# Nanobody substitutions against a viral endolysin

The target is a viral endolysin.

Target sequence: MSSLMCMALVIFSEARGEPLKGKQAVAEVVATRSIEWNKDVCGVIYQKGQFTGIRNVKPPKEGTPARKEWEDCHAIAKKYVHDEKAVTKYKVKRPTNFTNRALYFNRGSSCSNGNYKITKIGNHVFCR

Starting nanobody, numbered sequentially along the chain: QVQLVQSGGGLVQAGGSLRLSCAASVRTFSNYQLGWYRQAPGKQRELVADIGLLGYTFYADSGKGRFTISRDNAKNTVYLQMNRLKPEDTAVYYCHALGPDNPGNPAWGQGTQVTVSS

Backbone model:
């Protein structure tokens, strides 16, 4: 599975219904983890105990109501992943910094596990 | 599980400096993200600084410009240099270590009291 597909899947799974900035913020967390933990995008996303809701998420079929939001998530993901043919160490980009290098997020206004609150975007709080 | 042993706290006058140390009992120390948190009485624990596997640092606003995190992989040790200390820096300071395979389950040190008198 490509880094682009993995990024699109996590945005769709974790930020469906969120505003653009909220979707970009999720992409930022994955990219930051990729760089700081030295893992590719799919390695970050399928890491044990992380993003558990993604396991049963598939791209919506063409012509279905959810397909438009999927395509929006896929287009956002392109901004955070290099072309697969690019010669780069991490295959990620960080064109935005809305989250100030957050490593975690959860729904609500308070960070889980005693993590440091950075900001709230949409329905998620972003943490480090 | 990683064991973390802290040292270097104590009482200091405002404007002074302290260096905190945290030694880890692991063979793969270089694979860990390391950090320092603090908890003042009646407050939630908060991040002070962390440092990644590749040396990237992050500083919370409260100590930015005054505090420096560093690591020595040869000694399995992470440090927090705290300069220009203020009474509001008074807290128990905890080091923390996070392995790349379980990022939601960090190990914590025992805590070190830092007290800054006015």
């Amino acid at each position: 599975m490509s880094s682009l597909m993995c990024m699109a899947l996590v945005i769709f799974s974790e930020a469906r219904g969120e505003p653009l900035k909220g979707k970009q913020a999720v992409a930022e967390v994955v990219a930051t983890r990729s760089i700081e933990w030295n893992k590719d995008v799919c390695g970050v996303i399928y890491q044990k105990g992380q993003f558990t809701g993604i396991r049963n998420v598939k791209p919506p079929k063409e012509g279905t109501p959810a397909r438009k939001e999927w395509e929006d998530c896929h287009a956002i993901a392109k901004k955070y992943v290099h072309d697969e043919k690019a010669v780069t160490k991490y295959k990620v980009k960080r064109p935005t910094n809305f989250t100030n290098r957050a490593l975690y997020f959860n729904r609500g206004s308070s960070c889980s596990n005693g993590n440091y609150k950075i900001t709230k975007i949409g329905n998620h709080v972003f943490c480090r | 599980q990683v064991q973390l042993v802290q040292s270097g706290g104590g009482l200091v006058q405002a404007g002074g400096s302290l260096r905190l140390s945290c030694a880890a009992s692991v063979r793969t120390f270089s694979n860990y993200q390391l950090g320092w948190y603090r908890q003042a009485p009646g407050k939630q624990r908060e991040l002070v600084a962390d440092i990644g596997l590749l040396g990237y640092t992050f500083y919370a606003d409260s100590g930015k410009g005054r505090f420096t995190i560093s690591r020595d992989n040869a000694k399995n040790t992470v440090y927090l240099q705290m300069n220009r200390l203020k009474p509001e820096d008074t807290a128990v300071y905890y080091c923390h270590a996070l392995g790349p395979d379980n990022p939601g389950n960090p190990a914590w040190g025992q805590g070190t009291q830092v007290t800054v008198s006015s």

All structures described here, and all gains, losses and neutral effects, are computational estimates rather than measurements.

## The loops facing target W37 and R128

Step 1. How does a binder with Q33W, T57Q and L98V fare against the target, compared with the starting design?

Result: It is predicted to fare far worse. Binder Q33 had hydrogen-bonded to target W37, the T57 backbone had bonded to target R101, and L98 had grazed target W37 and Y104. The variant has no reliable placement, and no single substitution can be blamed.

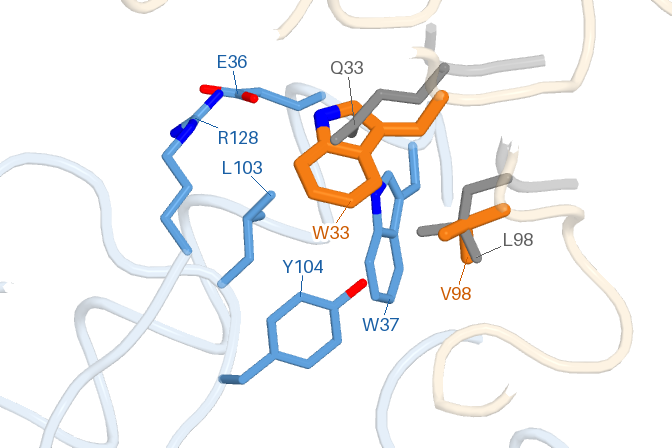
Q33W and L98V near target W37 and Y104, with old side chains gray, new ones orange and target residues blue. The close-ups each come from a single predicted structure, whose polar contacts are dashed; the text follows the consensus of the predictions, so the two can differ.

Step 2. Say we put D50S and P100L into the binder. Gain, loss or no real change?

Result: A predicted loss, with no dependable binding arrangement. Binder D50 had formed a salt bridge with target R128, despite lying near the like-charged target E36, and the P100 backbone had bonded to target Q47. Serine cannot supply that charge pairing, which may contribute.

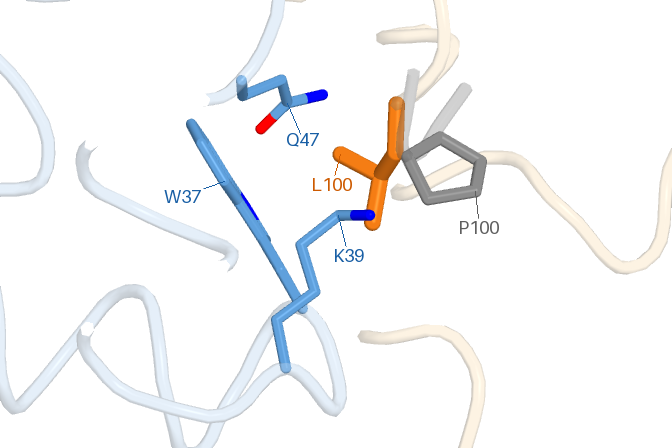
P100L beside target W37, K39 and Q47.

Step 3. With F58H and P103H, does the binder become less sticky toward the target?

Result: Yes, far less in the prediction, and its position becomes uncertain. Binder F58 had rested against target N100, Y116 and R128, while P103 met target W37, Q47 and Q50 and bonded to target Y104 through its backbone. Polar histidine may suit either site poorly. The starting design remains the running best.

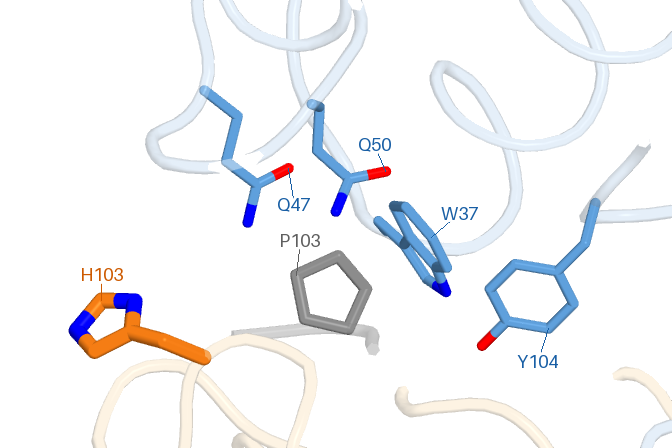
P103H near target W37, Q47, Q50 and Y104, with the variant overlaid on the earlier design's pose.

## CDR2 at target R101 and R128

Step 4. How does T57P compare with the running best?

Result: It is predicted to fare far better and is carried forward. Binder residue 57 keeps its backbone hydrogen bond to target R101. Binder F58 gains contact with target I118 and binder P100 with target W37, while binder Y56 leaves target I35. Proline restricts the backbone, so it may hold CDR2 in a favorable shape.

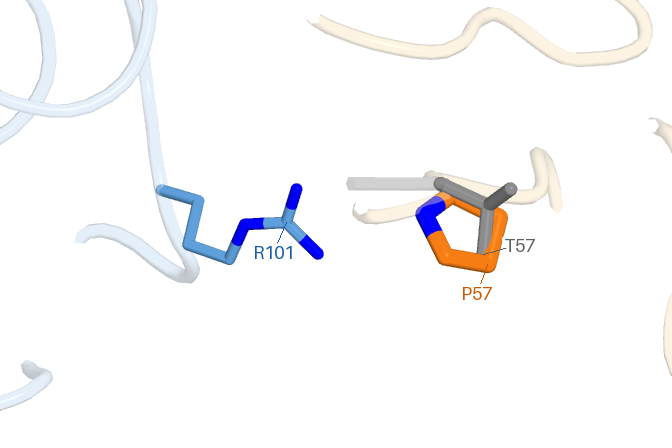
T57P beside target R101.

Step 5. Suppose we introduce D50E. Does binding rise, fall or hold?

Result: Predicted binding falls sharply, and the model cannot settle on a placement. Glutamate keeps the charge that binder D50 paired with target R128 but is one carbon longer, suggesting that reach matters as well as charge.

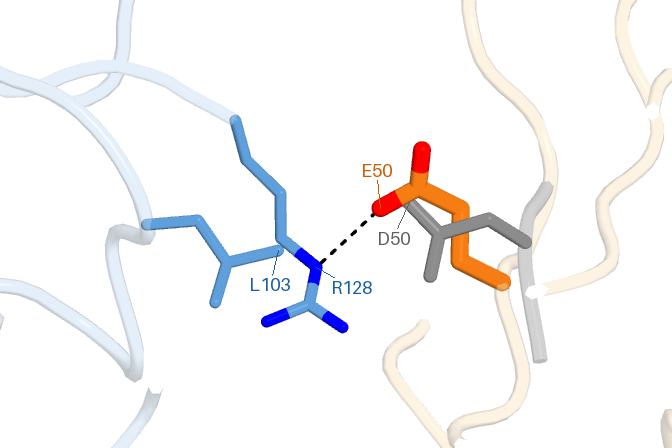
D50E near target L103 and R128.

## CDR3 at target W37, and the neighboring CDR2 contacts

Step 6. Does L98P make the binder less sticky?

Result: Yes, far less by the model's estimate. Binder L98 lay against target W37, whereas proline only brushes target Y104. The binder shifts: its Q33 meets target L103, but its L53 and P100 leave target W37, and its F58 leaves target I118. Leucine's nonpolar bulk probably helps seat the binder on the tryptophan.

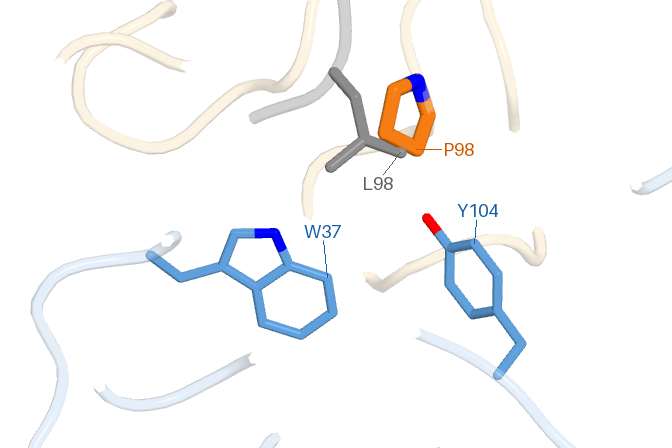
L98P near target W37 and Y104.

Step 7. How does the combination of P57T, L98A and G99D fare?

Result: Worse, as predicted. Binder T57 still bonds to target R101, but A98 loses target W37, and residue 99 makes no lasting contact in either form. Binder Y56 gains target I35 and E36, while binder F58 and A60 leave target Y116, and F58 also leaves I118. Undoing step 4 and shortening residue 98 are both plausible causes.

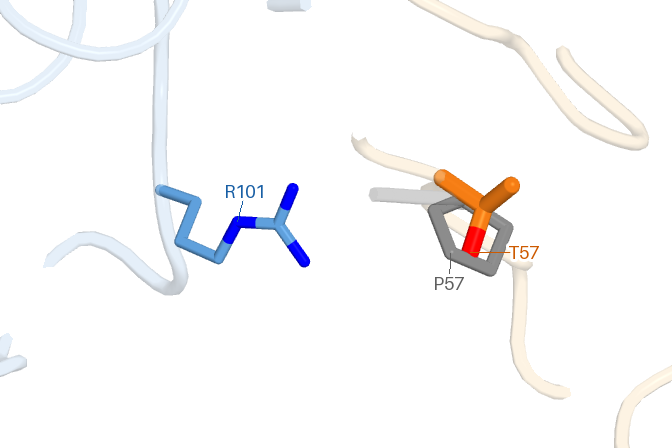
P57T beside target R101.

Step 8. Say we make F58Q, L98W and P100I together. Gain, loss or neither?

Result: A large computed loss, with no trustworthy arrangement. Binder F58 had covered target Y116, I118 and R128, while L98 and P100 touched target W37. Losing the aromatic ring or crowding the tryptophan could each be responsible.

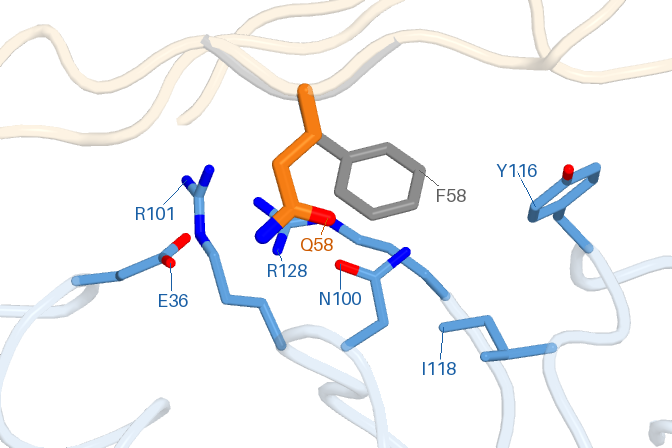
F58Q near target Y116, I118 and R128, with the variant overlaid on the earlier design's pose.

Step 9. With G52S and Y56L, is the binder less sticky?

Result: No, it is predicted to be stickier, and both substitutions are kept. Binder S52 touches target E36, where glycine had no stable contact. Binder L56 retains tyrosine's backbone bond to target R101 and also nestles against that residue. Either added contact could account for the gain.

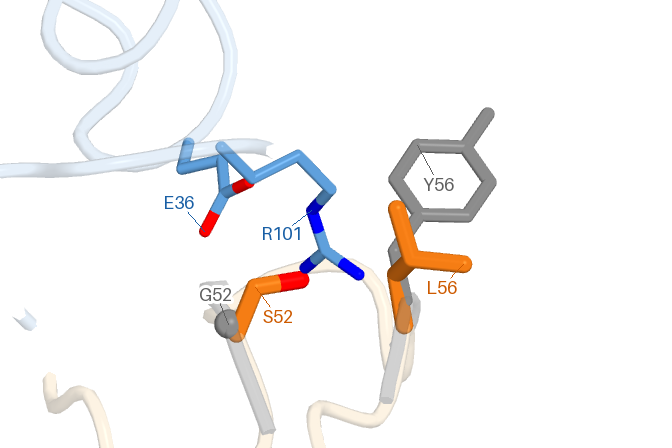
G52S and Y56L beside target E36 and R101.

Step 10. How do P57S and L98S fare against the running best?

Result: They are expected to fare worse. Binder S57 keeps the backbone bond to target R101, but S98 loses target W37. Binder L56 also parts from target R101, and F58 from target N100. As in step 7, a looser CDR2 or a smaller residue 98 may be the cause.

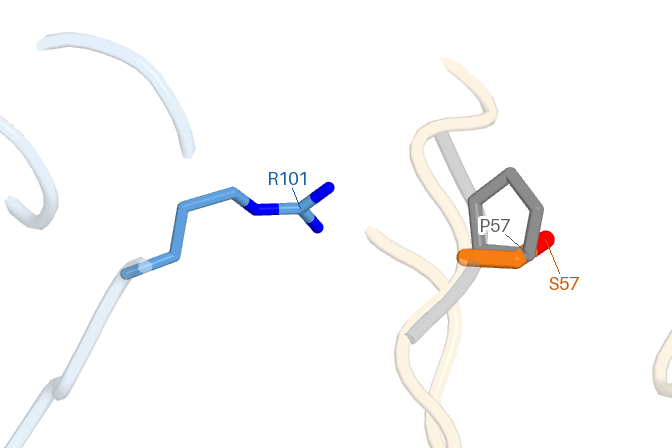
P57S beside target R101.

Step 11. Suppose we introduce L98D and P100G. Gain, loss or no real change?

Result: A large predicted loss. Binder D98 hydrogen-bonds to target Y104 and G100 keeps the backbone bond to target Q47, but both give up target W37. Binder D61 also loses its bond to target Y116. The new polar contact apparently cannot replace nonpolar cover on the tryptophan.

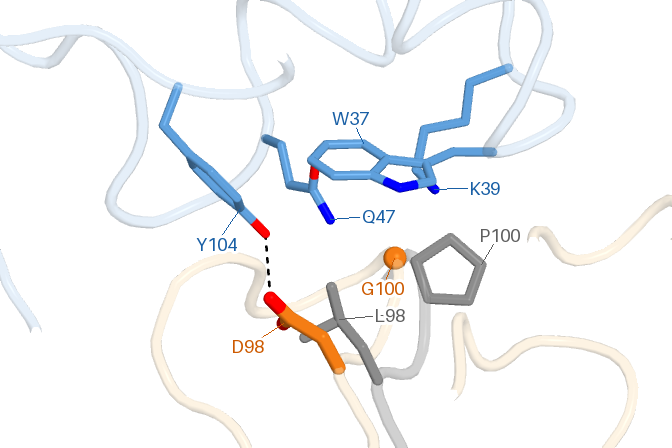
L98D and P100G near target W37, Q47 and Y104.

Step 12. Does P103V leave the binder less sticky?

Result: No, it is about equally sticky in the model, and the running best stands. Binder V103, compact and nonpolar like proline, meets the same target residues: W37, Q47 and Q50. Binder F58 loses target N100, binder P100 loses target W37, and binder D101 loses its salt bridge to target K39, all at little apparent cost.

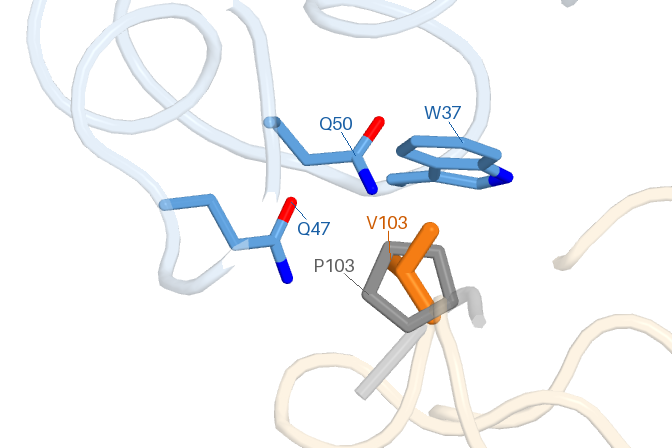
P103V beside target W37, Q47 and Q50.

Step 13. How does a variant with P100L and G104I fare?

Result: The prediction is worse. Binder L100 keeps proline's contacts with target W37 and Q47, and I104 skims target Q50, where glycine had no stable contact. Binder F58 loses target N100 and binder D101 loses target K39, but step 12 tolerated both losses, so the contacts do not explain this result.

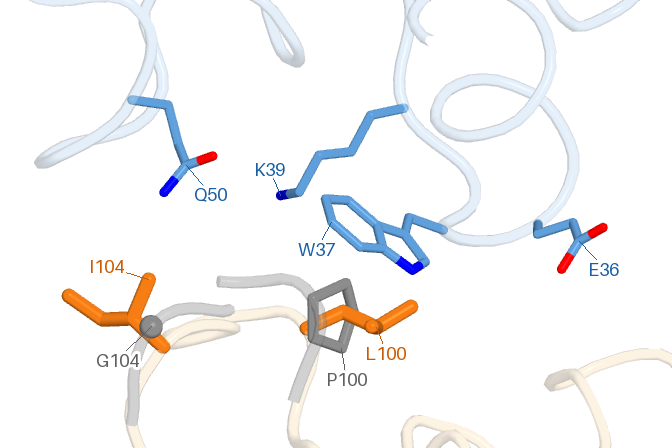
P100L and G104I near target W37, K39 and Q50.

## Around target Y90, E36 and Q50

Step 14. Say we put L54Y into the binder. Does binding rise, fall or hold?

Result: Predicted binding roughly holds, and the substitution is not kept. Binder L54 only grazed target I35 and Y90. Tyrosine hydrogen-bonds to Y90, while binder P100 loses target W37, and these changes may offset each other.

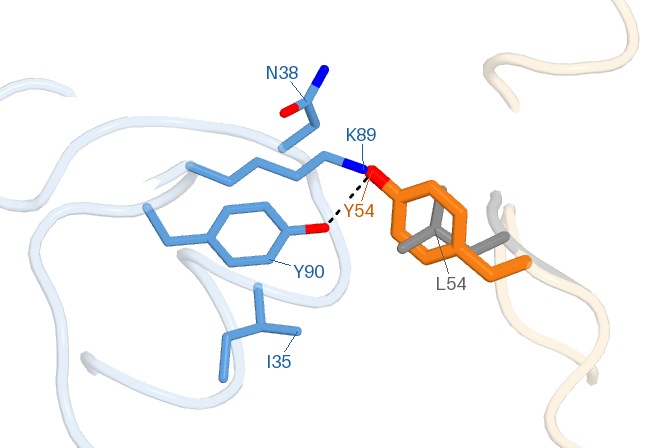
L54Y near target I35 and Y90.

Step 15. With G99D, P103V and P106T, does the binder become less sticky?

Result: No, it is modelled as stickier, and all three are carried forward. Binder V103 keeps target W37 and Q50 but not Q47, and binder D61 loses a bond to target Y116. Binder residues 99 and 106 make no lasting contact before or after. P103V alone made little difference, which points to the other substitutions or the combination, though the contacts offer no explanation.

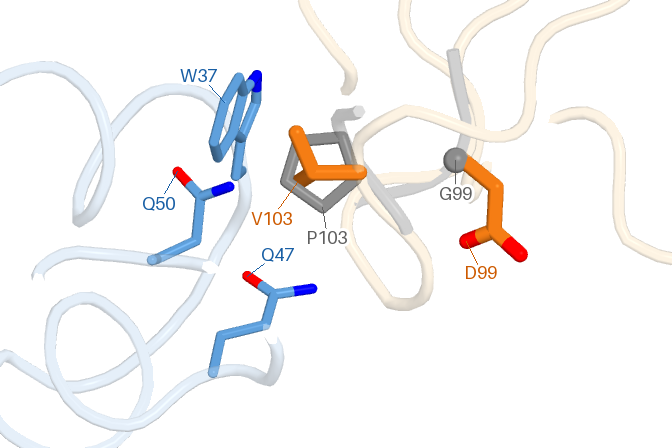
P103V and G99D, shown with target W37, Q47 and Q50.

Step 16. How do S52L, L56A and P100K fare together?

Result: Far worse in the prediction. Binder L52 reaches target W37 as well as E36, but binder L53 loses W37 and F58 loses target Y116. Binder A56 retains only its backbone bond to target R101. Binder K100 keeps target W37 and Q47 but brings positive charge near target K39. Crowding, lost contact or repulsion could each contribute.

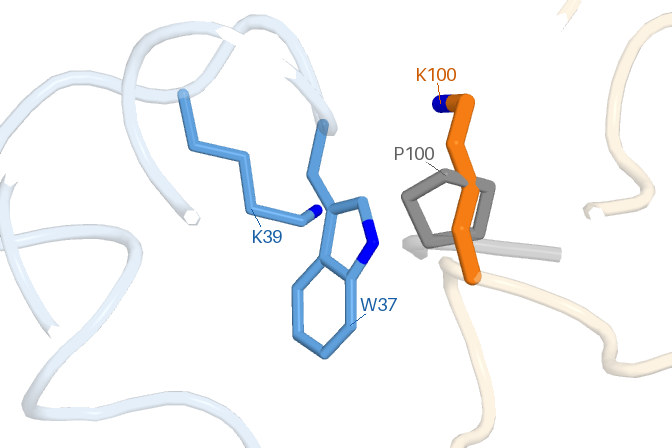
P100K near target W37 and K39.

Step 17. Suppose we make P57I, F58E and V103F. Gain, loss or no real change?

Result: A large predicted loss, leaving no credible placement. Binder P57 had bonded to target R101, F58 had spanned target N100, R101, Y116, I118 and R128, and V103 had met target W37 and Q50. The variant frees the CDR2 backbone, swaps a ring for a charge and enlarges a compact residue, and these effects cannot be separated.

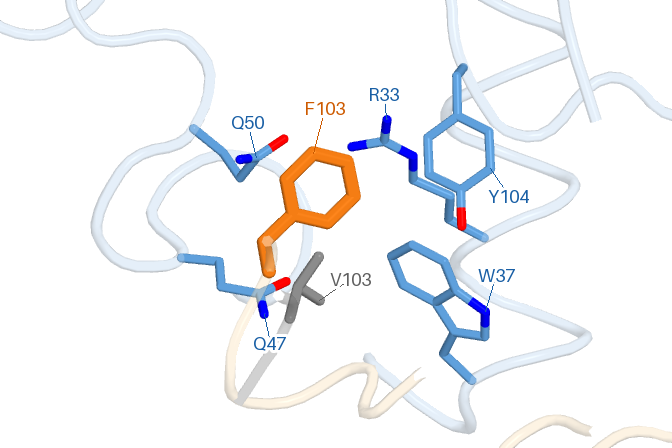
V103F near target W37, Q47, Q50 and Y104.

## What the target asks of a binder

The overall best comes from step 15 and carries G52S, Y56L, T57P, G99D, P103V and P106T. It is predicted to bind far better than the starting design, with a confidently modelled interface.

Final sequence: QVQLVQSGGGLVQAGGSLRLSCAASVRTFSNYQLGWYRQAPGKQRELVADISLLGLPFYADSGKGRFTISRDNAKNTVYLQMNRLKPEDTAVYYCHALDPDNVGNTAWGQGTQVTVSS

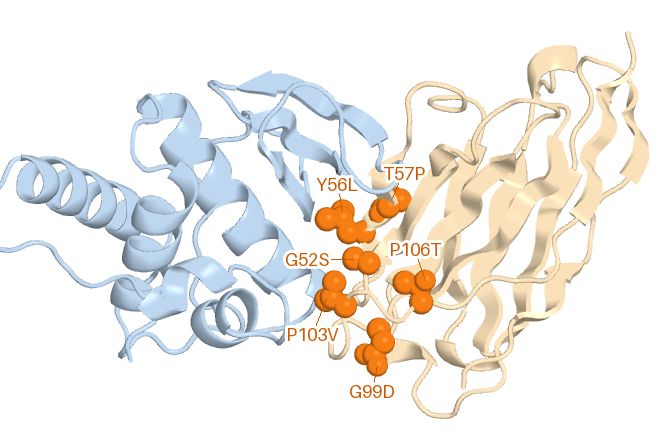
The final complex, with the target pale blue, the binder pale orange and side chains that differ from the start as orange spheres.

The predictions favor nonpolar cover for target W37, supplied by binder L53, L98, P100 and a compact valine or proline at 103, alongside a hydrogen bond from binder Q33. Binder D101 pairs with target K39, although that salt bridge appears dispensable.

In CDR2, they favor proline at 57, the clearest single gain, and the S52 and L56 pair against target E36 and R101. They also favor a short acidic D50 opposite target R128, and an aromatic F58 over target Y116, I118 and R128, supported by framework L47 and A60. Binder position 54 accepts leucine or tyrosine.

The substitutions to avoid on these predictions are glutamate at binder position 50 and proline at 98, each very costly alone. Every other replacement of L98, F58 or P100 also appeared in a poorer design, but always with other substitutions, so those warnings are less certain.